Interviewer: The target is a bacterial STAS/SEC14 domain-containing protein: MNTLKIKSHIYTSESDDNLYFVIAIFVDEEAIADFDSYATCLAQLKQSVTSAGTYFILTCSCGVFECAGIYQGIRVVHHAKTIEWIIHQPQPHRVFIFDADDYKEAVNYGIDQIK

The starting design is a 94-residue minibinder: GELNLIGKMRLTSKMLKQFRFKKNPNPDDPEKGDYYNIVLTTKKGSLSAEISKKQAEKIIKLLEKKGVKVEEVSEKEIEKLEKEARKSLYKFLQ

Where do they meet?

Designer: The binder's first strand pairs with the target's backbone at L19 and F21, and the preceding loop follows target T40 to A43. Other binder strands and both helices cover a hydrophobic patch including target I10, L19, F21 and I114. However plausible, all structures and binding effects here are computed, not measured.

Interviewer: Does S to P at position 13 make a worse binder?

Designer: No, it is predicted to bind better and becomes the reference, the design later steps build on. Neither residue steadily touches the target, but binder L11 gains target Y20, and binder K58 forms a salt bridge with target E14. Proline may stiffen the loop favorably.

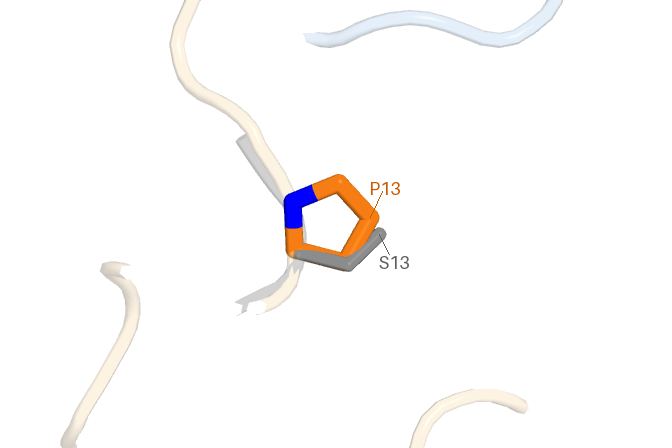
S to P at position 13, old side chain gray and new orange, with no target residue (otherwise blue) close enough to draw. Dashes in these pictures mark polar contacts in a single prediction; a bond that most other predictions lack is treated as absent in the text.

Interviewer: Would I regret ordering L to V at position 47?

Designer: Not really; predicted binding is about unchanged, and the reference stays. The shorter strand residue still reaches target I10 and F21, apparently enough for this patch.

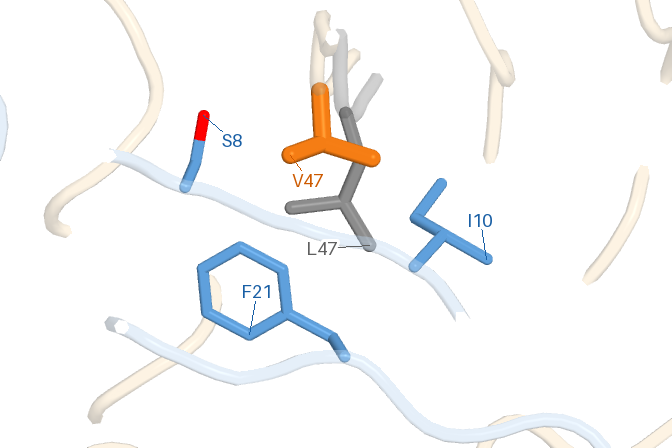
L to V at position 47, with target S8, I10 and F21.

Interviewer: With Y to W at position 90, would binding suffer?

Designer: Yes, predicted binding suffers, so tyrosine stays. Either ring touches target I114, but binder F92 and L93 lose target F21, and L93 also loses target I23. The larger ring may displace the second helix.

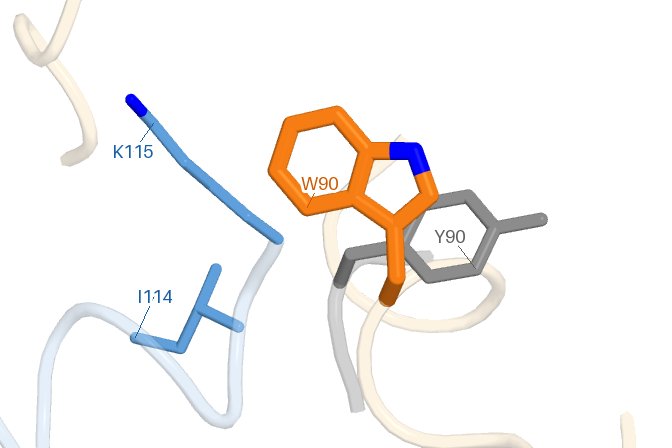
Y to W at position 90, with target I114 and K115.

Interviewer: After R to K at position 10, L to A at 16 and Y to L at 90, does binding go down?

Designer: Yes, sharply in the prediction, so none is kept. Positions 10 and 90 retain their partners, while alanine loses a faint touch on target L19. Binder L40 and L47 leave target I10, suggesting poorer hydrophobic coverage, though no single substitution can be blamed.

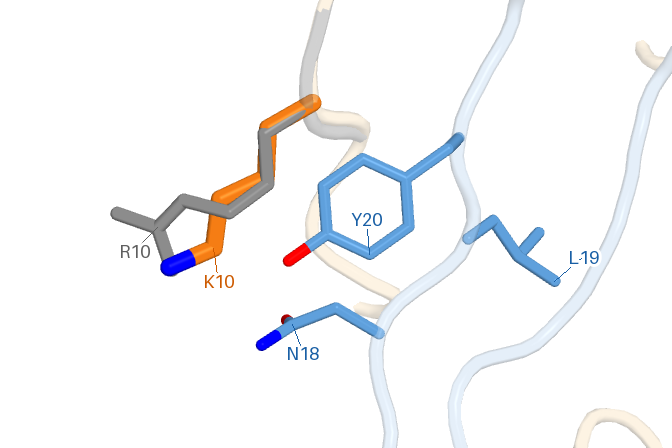
R to K at position 10, with target N18, L19 and Y20.

Interviewer: Should I expect a boost from I to V at position 6, L to R at 16 and I to V at 59?

Designer: No, expect a large decline; the reference stands. Position 6 loses its packing against target C41 and G63, and binder G7 loses backbone hydrogen bonds to target I23 and T40. That loosened loop may outweigh arginine's new packing on target L19.

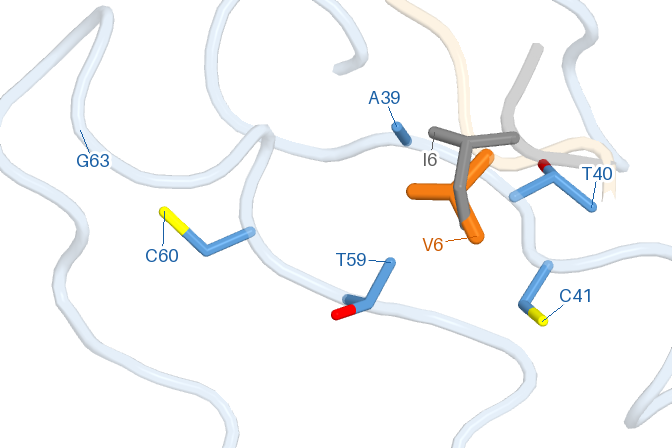
I to V at position 6, with target T40, C41 and G63.

Interviewer: Is the binder worse with N to Q at position 4, L to I at 5 and R to K at 10?

Designer: No, it is predicted to bind about the same, and the reference stays. Lysine keeps arginine's contacts with target N18 and Y20. The loop loses backbone bonds to target L42 and A43, and the contacts don't explain why that is tolerated.

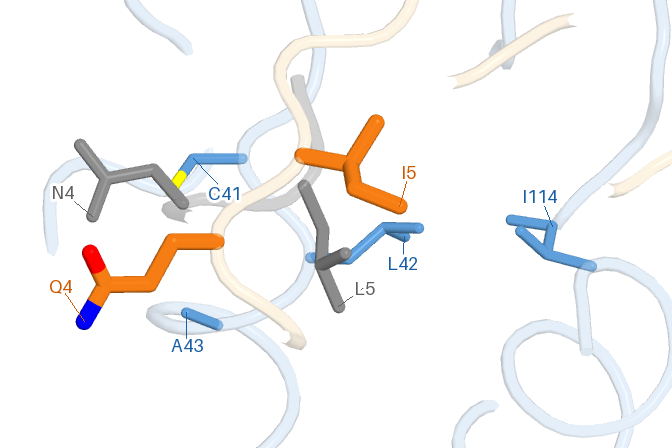
L to I at position 5 and N to Q at 4, with target C41, L42 and A43.

Interviewer: Would I regret K to V at position 8, I to W at 51 and Y to W at 90?

Designer: Probably; predicted binding is far worse, and all are dropped. The binder cannot be placed reliably, so its new contacts are unknown. Valine cannot make lysine's side-chain hydrogen bonds to target Y11, F35 and D36, and the tryptophans may crowd target H9 and I114.

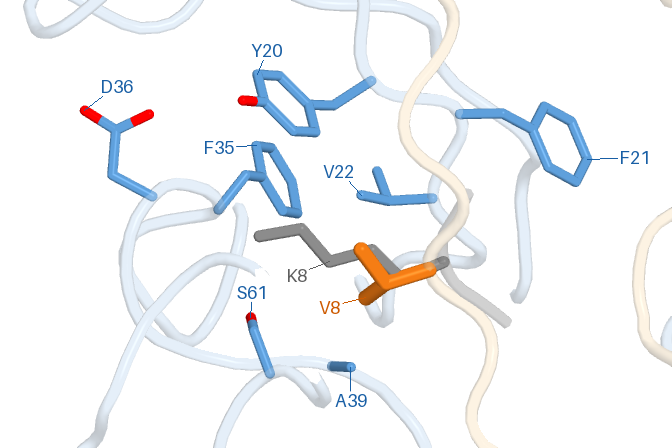
K to V at position 8, with target Y20, V22, F35 and D36.

Interviewer: Would binding suffer from M to L at position 9, L to F at 11 and L to V at 47?

Designer: No, modelled binding improves, making this the reference. Binder L9 adds packing on target F21, and binder K8 gains a salt bridge to target D36. Position 11 keeps its backbone bond to target L19 but loses its packing, and position 47 loses target I10. The credit belongs to the set.

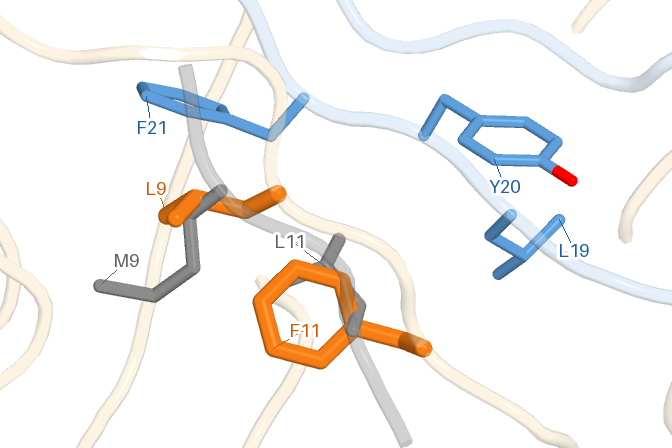
L to F at position 11 and M to L at 9, with target L19, Y20 and F21.

Interviewer: Does binding fall after E to S at position 2, D to E at 28 and Q to E at 55?

Designer: No, it stays level in the prediction, so none is adopted. Binder E55 adds a hydrogen bond to target T12's backbone, perhaps offset by binder K58 losing its salt bridge to target E14. Positions 2 and 28 make little or no contact.

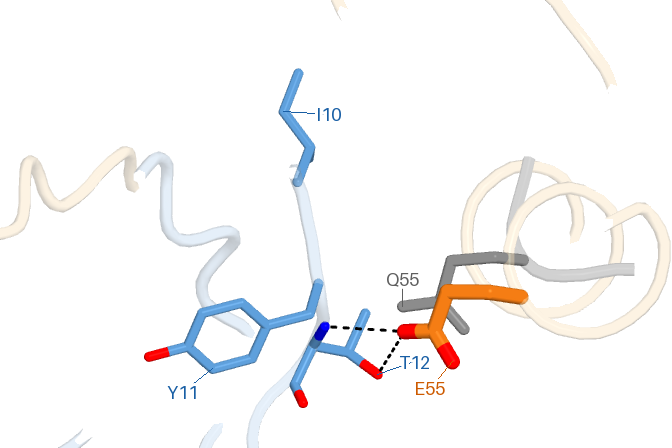
Q to E at position 55, with target I10, Y11 and T12.

Interviewer: Should K to L at position 8, F to Y at 11 and I to V at 59 boost binding?

Designer: No, expect a decline; the reference holds. Leucine cannot keep the salt bridge to target D36, and the shorter valine loses target T12. Tyrosine's added packing on target L19 apparently fails to compensate.

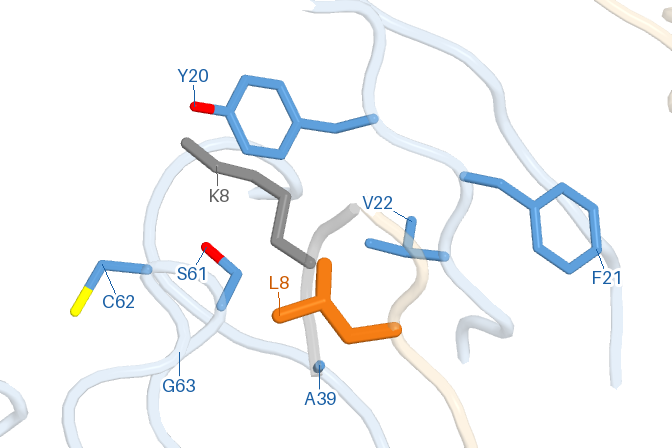
K to L at position 8, with target Y20, V22 and S61.

Interviewer: Is binding worse after D to E at position 28, I to V at 38 and F to L at 92?

Designer: No, it is predicted to be better, and this becomes the reference. Direct contacts don't explain it: positions 28 and 92 have no steady partner, and valine only grazes target I10, where isoleucine packs. The binder's opening loop may sit better, since it gains backbone bonds to target L42 and I23.

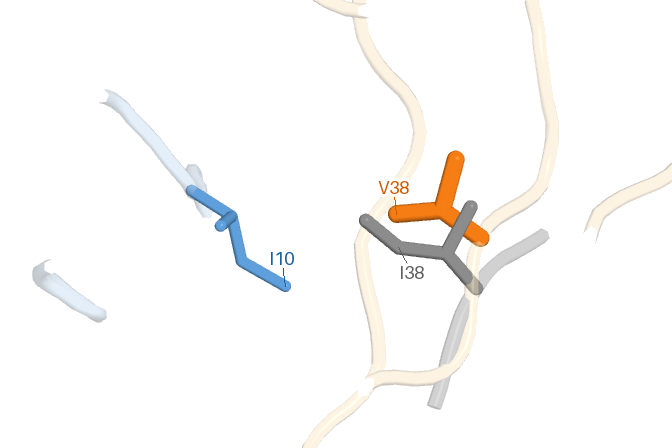
I to V at position 38, with target I10.

Interviewer: Would I regret ordering K to L at position 8, L to V at 9 and I to L at 51?

Designer: Probably; computed binding gets worse, so none is kept. Positions 9 and 51 retain their partners. Binder L8 still rests against target Y20 and V22 but cannot hydrogen-bond to target Y11, S61 or the F35 backbone as lysine does, a plausible cause.

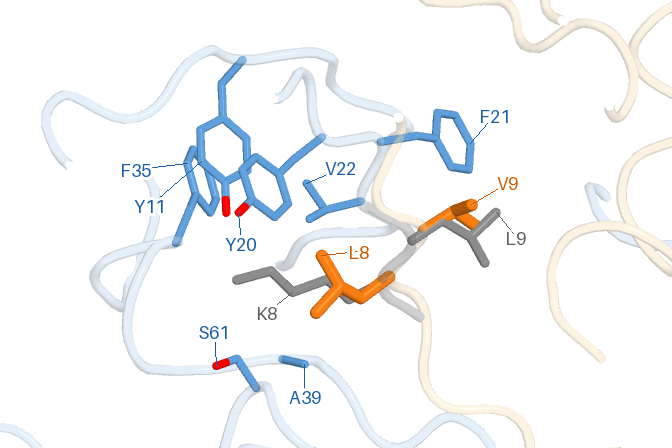
K to L at position 8 and L to V at 9, with target Y11, F21, F35 and S61.

Interviewer: Would binding suffer with L to V at position 62?

Designer: No, it is predicted to hold steady, so leucine stays. From the first helix it skims target T12, D17 and L19, whereas valine settles against T12 alone, suggesting a tolerant edge position.

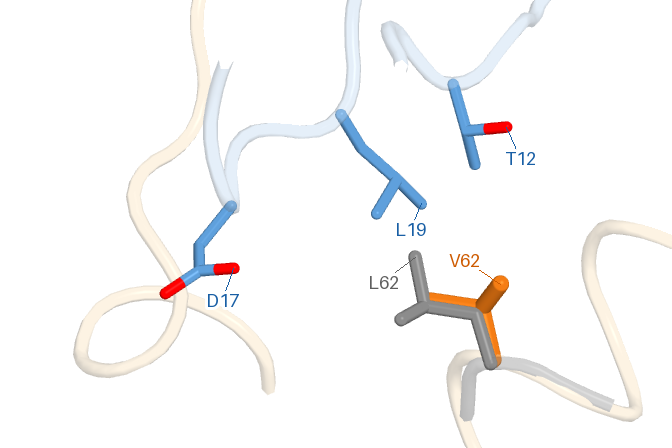
L to V at position 62, with target T12, D17 and L19.

Interviewer: Does binding go down after K to V at position 8, R to I at 10 and L to F at 63?

Designer: Yes, modelled binding drops, and the reference stands. Positions 10 and 63 keep their partners, while position 8 loses its hydrogen bonds and its contact with target Y20. That again suggests lysine matters, without isolating it.

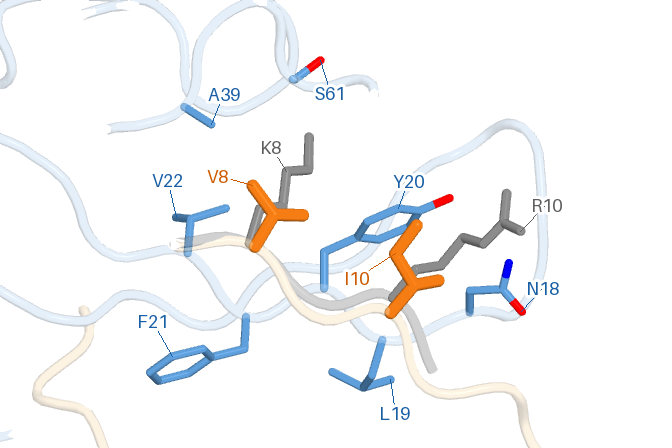
K to V at position 8 and R to I at 10, with target N18, Y20, V22 and A39.

Interviewer: Should I expect a boost from G to V at position 7, K to L at 8 and R to M at 10?

Designer: No, expect little change; none is adopted. Lysine's hydrogen bonds and glycine's backbone bonds disappear, while methionine keeps target N18 and Y20. Valine, however, nestles against target F21, I23 and I114, and that added hydrophobic contact may offset the losses.

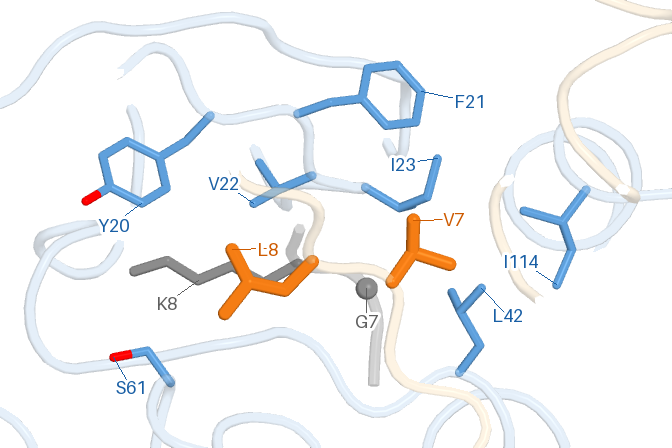
K to L at position 8 and G to V at 7, with target Y20, F21, I23 and I114.

Interviewer: Is the binder worse with Q to E at position 55 alone?

Designer: Yes, it is predicted to bind worse, so glutamine stays. Glutamate adds hydrogen bonds from the first helix to target T12, but the binder's opening loop loses backbone bonds to target T40 and L42, and binder K8 loses target S61. Those distant losses may outweigh the local gain.

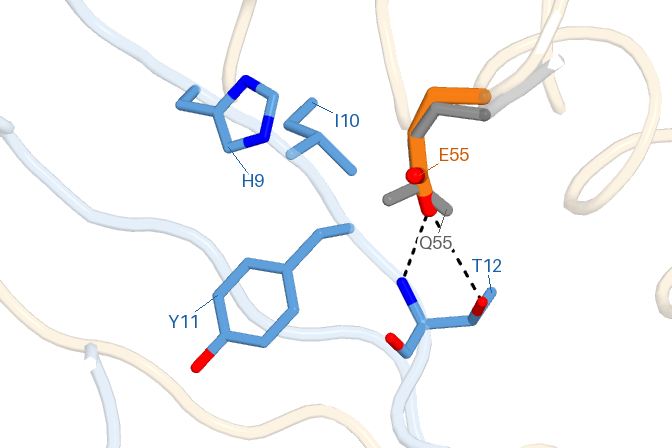
Q to E at position 55, with target H9, Y11 and T12.

Interviewer: Would I regret E to D at position 2, I to F at 6 and R to H at 10?

Designer: Probably; predicted binding is far worse, and all are dropped. The shorter aspartate loses a salt bridge to target K46, phenylalanine trades target C41 for T59, and histidine no longer reaches target N18. Any of these could contribute.

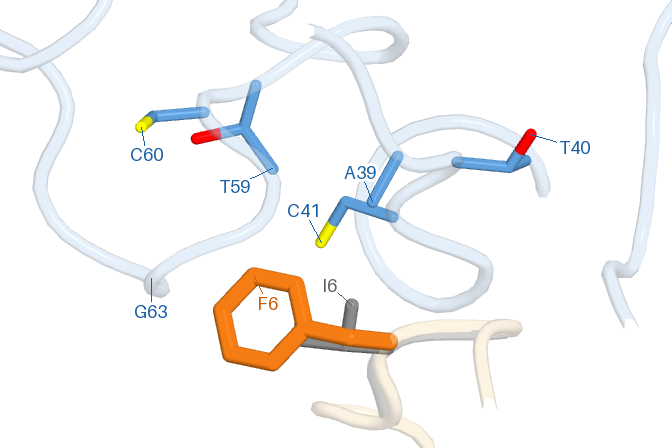
I to F at position 6, with target C41, T59 and G63.

Interviewer: Which design comes out best overall?

Designer: The one carrying binder L9, F11, P13, E28, V38, V47 and L92. It has a confidently modelled interface and is predicted to bind far better than the start: GELNLIGKLRFTPKMLKQFRFKKNPNPEDPEKGDYYNVVLTTKKGSVSAEISKKQAEKIIKLLEKKGVKVEEVSEKEIEKLEKEARKSLYKLLQ

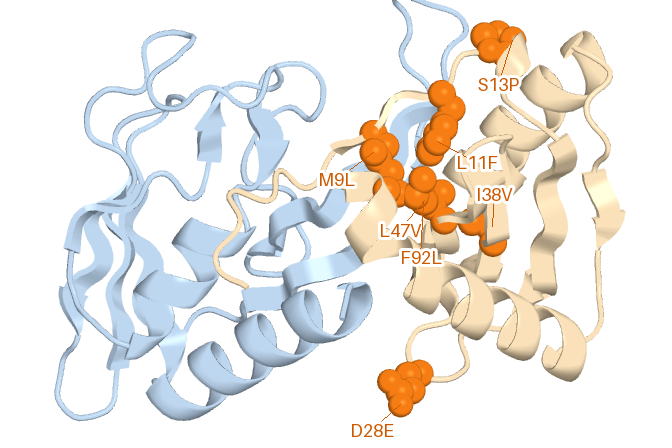
The whole final complex, target pale blue and binder pale orange, with side chains that differ from the start as orange spheres.

Interviewer: What does this target want from a binder?

Designer: The predictions favor backbone pairing from binder positions 9 and 11 to target F21 and L19, with the preceding loop held along target T40 to L42. They favor isoleucine at 6, against target C41 and G63, and lysine at 8, whose long chain packs while its tip makes hydrogen bonds. A long side chain at 10 suits target N18 and Y20, and aliphatic residues at 9, 47, 59, 63, 89 and 93 cover the hydrophobic patch. Proline helps at 13.

They disfavor tryptophan at 90, glutamate at 55 and a hydrophobic residue at 8 without compensating packing nearby. Valine and phenylalanine at 6 also look risky, though positions 6 and 8 are only ever changed alongside others.